A tyrosine on a strand of the polyubiquitin-like protein from Nelumbo nucifera marks the site addressed here, a surface that mixes aromatic and aliphatic side chains with charged loop residues. The binder is a helical minibinder of 93 residues. All structures and binding effects described here are inferred by computation, not observed.

Target sequence: MHITIRTQERHTYQIEVTPSMTFLEVKQKMEQISGAGVARQSLWLYGSEVRDDRDMEFYDIEDGATIILNYERVSLGYTFPIVAKTPTEELSVEVEEALTVAKLKERIQAIAKIPVEKMALFHFSREMEDALFLSAYFVTEDSKIEIKLLP

Starting binder sequence: QIEIDKERVQEAIELAEEVADMMSKNSPSEDLQEQEMELMMFLFLLYNLLEMLEREDLTEEQKSIVKEMINALSDAIVRRAKELIEEIKKEAQ

In the starting design, the binder's helix 2 lies against that tyrosine, Y71, and against target residues including I33, V74, A136 and F138. Helix 3 meets target L76, L132 and F133. Salt bridges reach target R73, R126 and E129. Each mutant is made from the running best, initially this design.

## Mutant 1: A16→V

Binder A16, in helix 1, has no stable contact with the target. Valine leaves computed binding about the same and is not kept. It only grazes target H11, probably too lightly to matter.

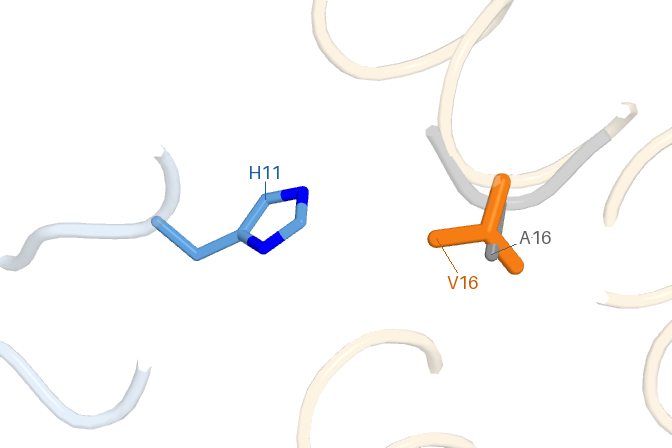
A16→V is shown near target H11, with the old side chain in gray, the new one in orange and the target in blue. Each close-up shows one of several predicted models, with close polar atoms joined by dashes; the text counts only contacts that most of the models share.

## Mutant 2: F44→S

In helix 2, binder F44 rests against target Q8 and Y71. The serine mutant scores level with the running best, so phenylalanine stays. Serine makes only glancing contact with target E9 and Y71, and the contacts do not explain why losing the ring costs so little.

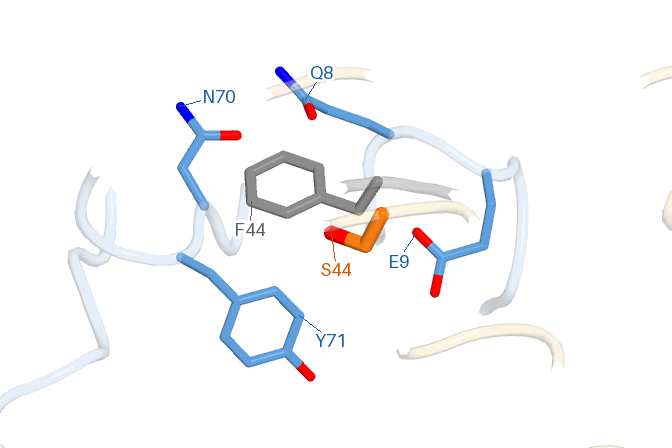
F44→S is shown with target Q8, E9, N70 and Y71.

## Mutant 3: E38→L

Binder E38, in helix 2, lies against target R126 and forms a salt bridge with it. Leucine makes a far poorer predicted binder and is discarded. The complex cannot be modelled reliably, so its contacts are unknown. A bulky nonpolar group may be a poor neighbour for the charged arginine.

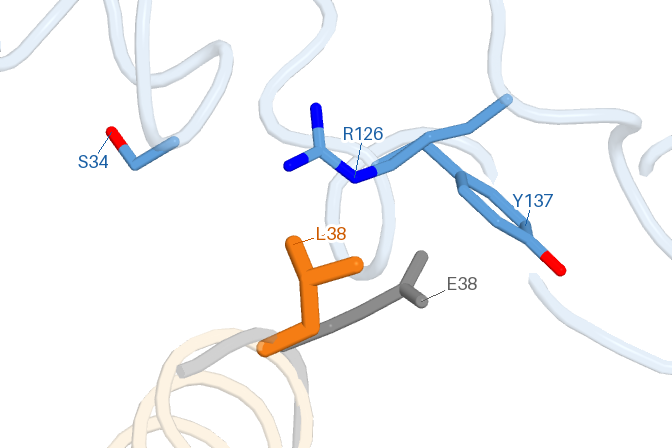
E38→L is overlaid on the earlier design's pose, with target S34, R126 and Y137.

## Mutant 4: N48→L

Binder N48, further along helix 2, just brushes target R73. With leucine, computed binding goes down sharply, and asparagine is retained. No dependable binding geometry emerges. One possibility is that this position needs a polar side chain, since leucine offers no hydrogen-bonding group.

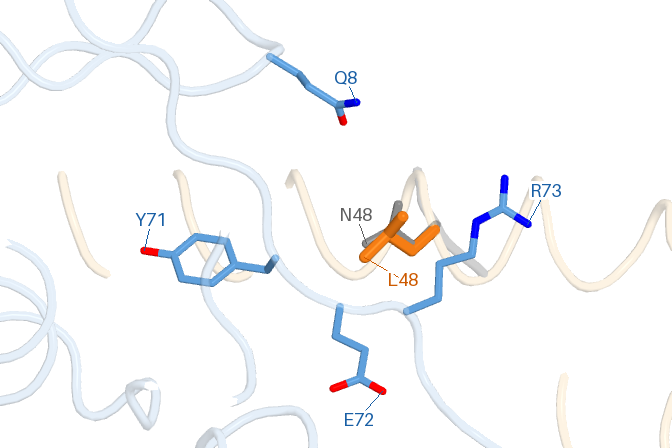
N48→L is overlaid on the earlier design's pose, with target Q8, Y71, E72 and R73.

## Mutant 5: A76→M

In helix 3, binder A76 sits against target L132. The methionine mutant scores far below the running best and is dropped. Methionine still touches L132, while binder M41 gains target T7 and binder F42 loses target Y137. The longer side chain may shift how the helices seat, although these changes hardly explain so large a loss.

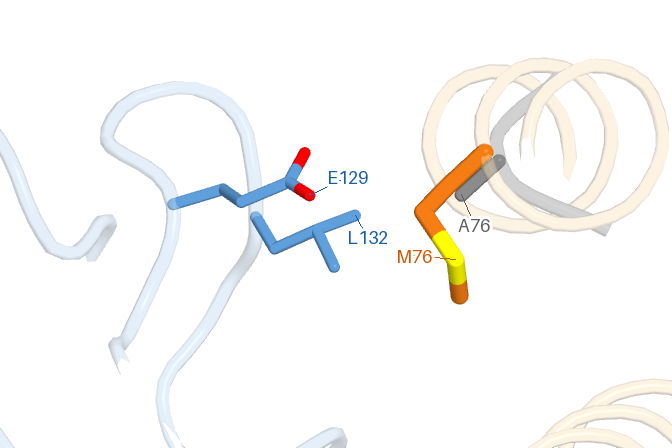
A76→M is shown with target E129 and L132.

## Mutant 6: A16→R

This replacement puts a long, positive side chain at binder A16, which has no lasting target contact. It is expected to reduce affinity, and alanine remains. Arginine skims target H11 just as valine does, so the difference may come from its charge or length rather than a specific contact.

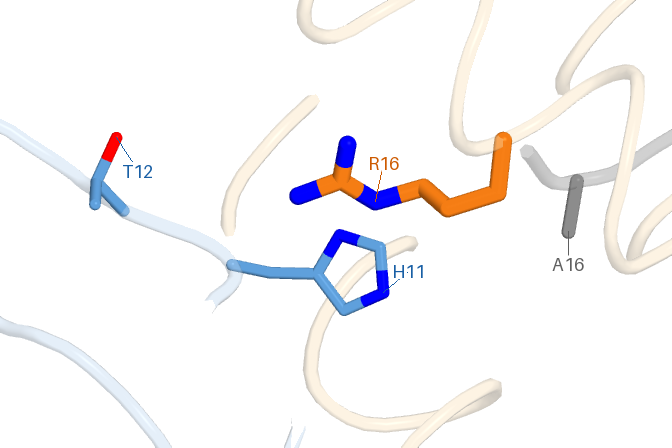
A16→R is shown with target H11 and T12.

## Mutant 7: L45→H

Binder L45, in helix 2, makes nonpolar contact with target F133 and A136. Computed binding goes up with histidine, and this mutant becomes the running best. H45 lies against target S135 and A136 and hydrogen-bonds to both the side chain and backbone of S135. Binder E68 also takes up contact with F133 as binder L73 loses it. The likely advantage is a ring that still fills space while pairing with polar groups that leucine cannot satisfy.

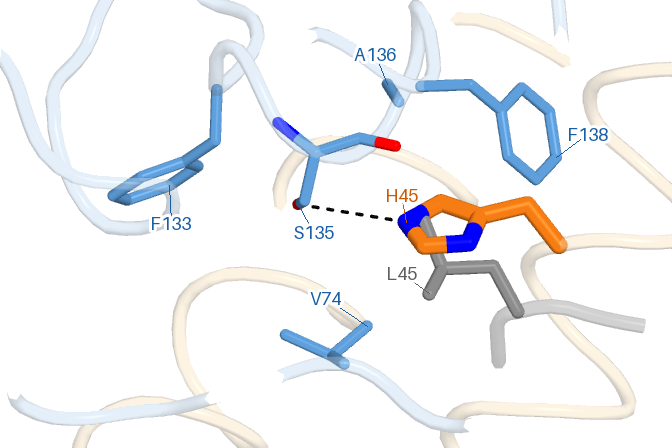
L45→H is shown with target V74, F133, S135, A136 and F138.

## Mutant 8: N48→Q

With H45 in place, binder N48 has no persistent target contact. Glutamine gives a better predicted binder and is carried forward alongside H45. Q48 hydrogen-bonds to the backbone of target Y71, suggesting that an extra methylene brings the amide within reach. Elsewhere, binder M52 trades target V74 for R73, and binder V66 gains target L76.

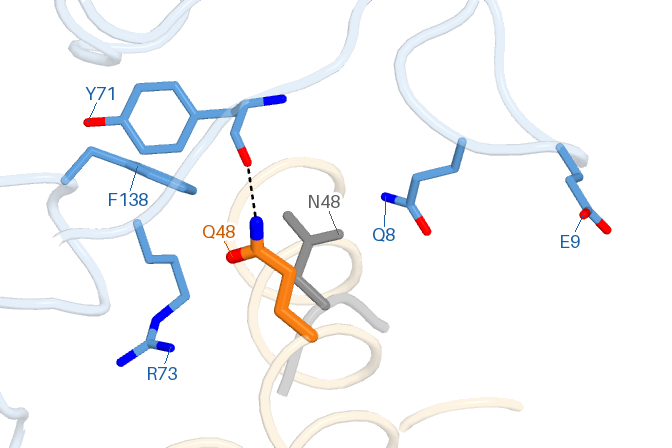
N48→Q is shown with target Q8, E9, Y71, R73 and F138.

## Mutant 9: R79→N

Binder R79, in helix 3, forms a salt bridge with target E129. Predicted affinity is essentially unchanged with asparagine, and the running best stands. N79 makes no steady contact, which suggests that the bridge contributes little, perhaps because binder R80 also pairs with E129.

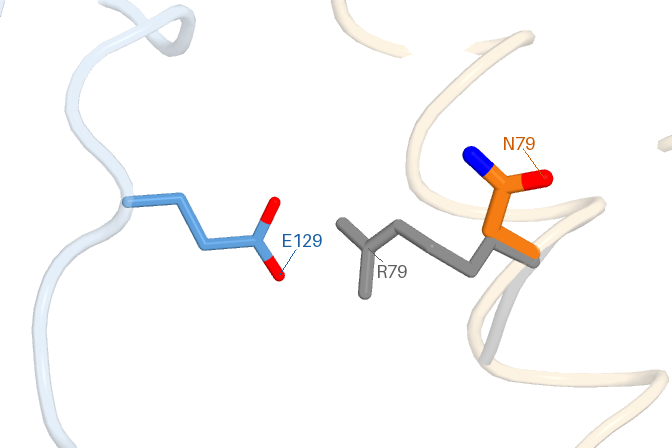
R79→N is shown with target E129.

## Mutant 10: E68→D

Binder E68, in helix 3, leans on target F133. The aspartate mutant scores about the same as the running best and is not adopted. The shorter acid still reaches F133, although binder V66 loses target L76. Either length appears adequate here.

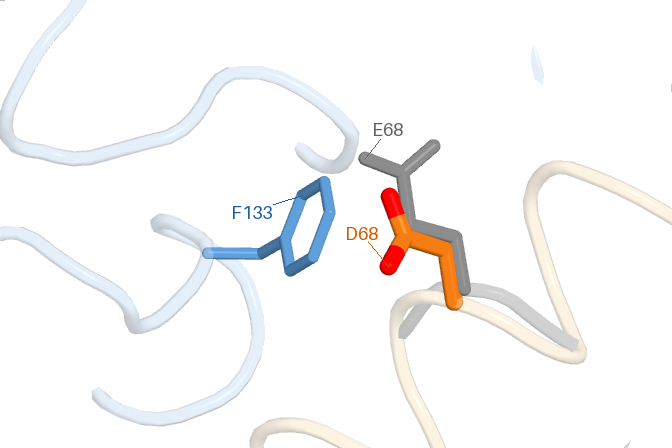
E68→D is shown with target F133.

## Mutant 11: R80→Y

In helix 3, binder R80 is salt-bridged to target E129. Computed binding holds steady with tyrosine, so arginine stays. Y80 lies against E129 and hydrogen-bonds to it, while binder V66 loses target L76. The new interaction may roughly compensate for the lost charge pair.

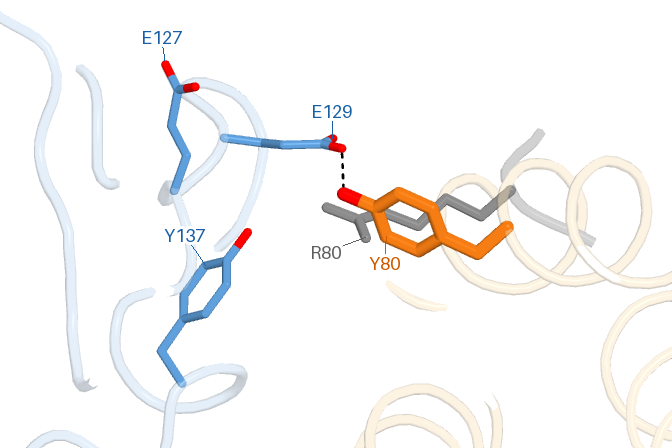
R80→Y is shown with target E127, E129 and Y137.

## Mutant 12: A76→K

Lysine replaces binder A76, the small residue against target L132. No appreciable change in affinity is expected, and the replacement is not kept. K76 touches L132 and forms a salt bridge with target E129. Binder M41 gains target L69 and binder H45 exchanges target A136 for F138, but binder F42 loses target L132 and Y137. The bridge may offset a cost of added length, a compensation unavailable to methionine, although the two are tested in different backgrounds.

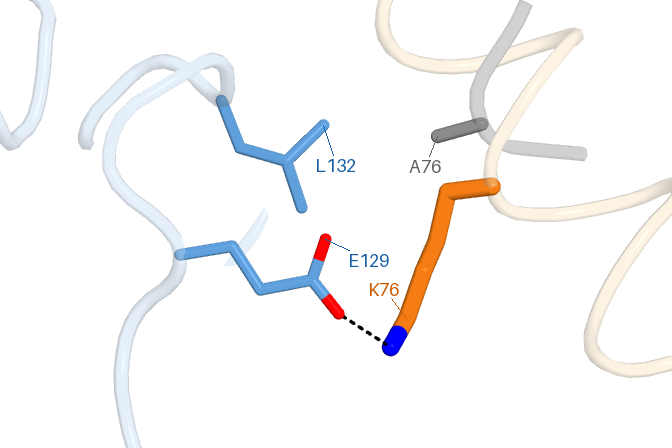
A76→K is shown with target E129 and L132.

## Mutant 13: E38→G

In the running best, binder E38 still touches target R126 but no longer forms a salt bridge. Glycine is expected to enhance affinity, and it joins H45 and Q48 in the new running best. G38 scarcely reaches R126, yet binder M37, M41 and H45 gain target S34, Y71 and V74, respectively, while binder M52 loses target R73. Removing the side chain may let helix 2 settle closer. That reading also fits the leucine result, where nonpolar bulk could matter more than the missing charge.

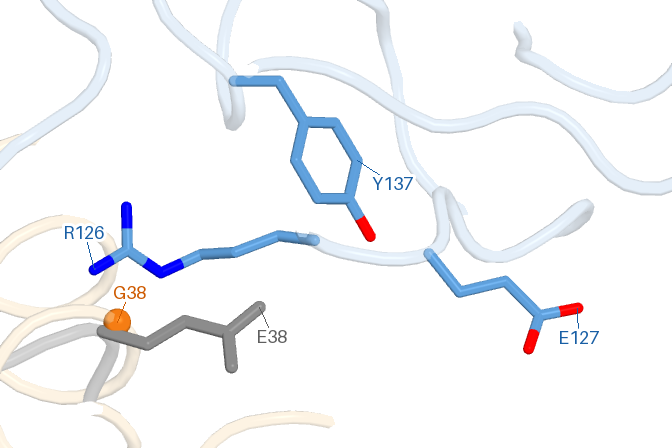
E38→G is shown with target R126, E127 and Y137.

## Mutant 14: F44→E

Binder F44 now covers target T7, Q8 and Y71. Computed binding goes down with glutamate, and phenylalanine is retained. E44 hydrogen-bonds to target T7 and H11 and lies against T7 and E9, while binder H45 loses target V74. Because serine is tolerated in the starting design, repulsion from E9 or partial burial of a charge is a likelier cause than loss of the ring alone.

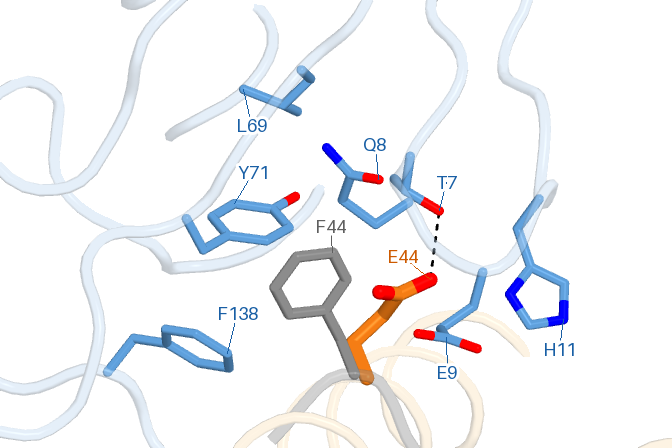
F44→E is shown with target residues including T7, Q8, E9, H11 and Y71.

## Mutant 15: R79→M

Methionine takes the place of binder R79, which still pairs with target E129. The mutant scores on a par with the running best and is set aside. Like asparagine, methionine finds no stable target contact, again implying that this salt bridge is dispensable.

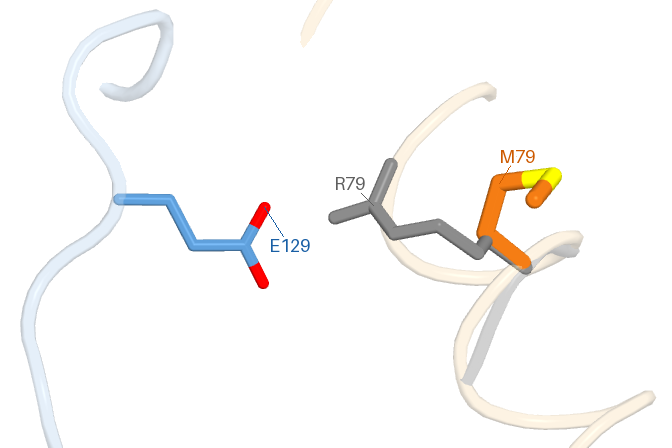
R79→M is shown with target E129.

## Mutant 16: Q48→E

Binder Q48 now hydrogen-bonds to the backbone of target Y71 and E72. The glutamate mutant is a much poorer predicted binder, so glutamine stays. E48 instead lies against target R73 and V74 and hydrogen-bonds to the V74 backbone. Binder F44, H45 and Q62 lose target T7, F138 and L76, respectively. A carboxylate cannot donate hydrogen bonds to backbone carbonyls, which probably drives the rearrangement. A need for a donor with sufficient reach would also account for the leucine and asparagine results.

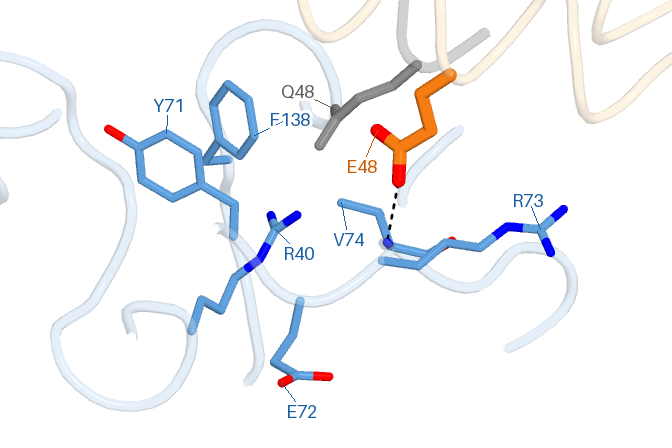
Q48→E is shown with target R40, Y71, E72, R73, V74 and F138.

## The final design

The best design overall carries E38→G + L45→H + N48→Q, all in helix 2. It is a far better predicted binder than the starting design, and its interface is modelled with confidence.

Final binder sequence: QIEIDKERVQEAIELAEEVADMMSKNSPSEDLQEQEMGLMMFLFHLYQLLEMLEREDLTEEQKSIVKEMINALSDAIVRRAKELIEEIKKEAQ

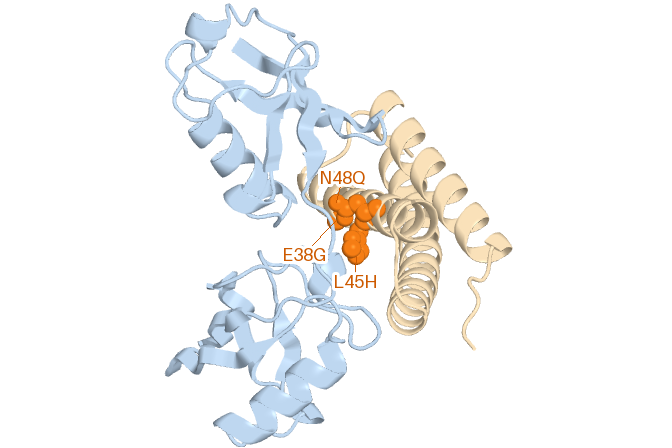
The whole final complex is shown with the target in pale blue, the binder in pale orange and the side chains that differ from the start as orange spheres.

## What the target favors

The predictions favor a largely nonpolar helix face with well-placed neutral hydrogen-bonding groups. Binder M37, M40, M41, F42, F44 and M52 cover a target surface that includes H11, I33, Y71, V74, L132 and F138. From helix 3, binder Q62 and V66 meet target L76, and binder E68 and M69 meet target F133, while binder E51 and E56 pair with target R73. Of these binder positions only 44 and 68 are varied, so the roles of the others rest on modelled contacts alone.

The clearest preferences in the binder are histidine at 45, which combines packing with hydrogen bonding to target S135, glutamine at 48, which reaches the backbone of target Y71 and E72, and glycine at 38, opposite target R126. The binder arginines at 79 and 80 can each be replaced with little predicted effect, as can F44 by serine, E68 by aspartate and A76 by lysine. The predictions argue against leucine at 38, leucine or glutamate at 48 and methionine at 76, and less strongly against glutamate at 44 and arginine at 16.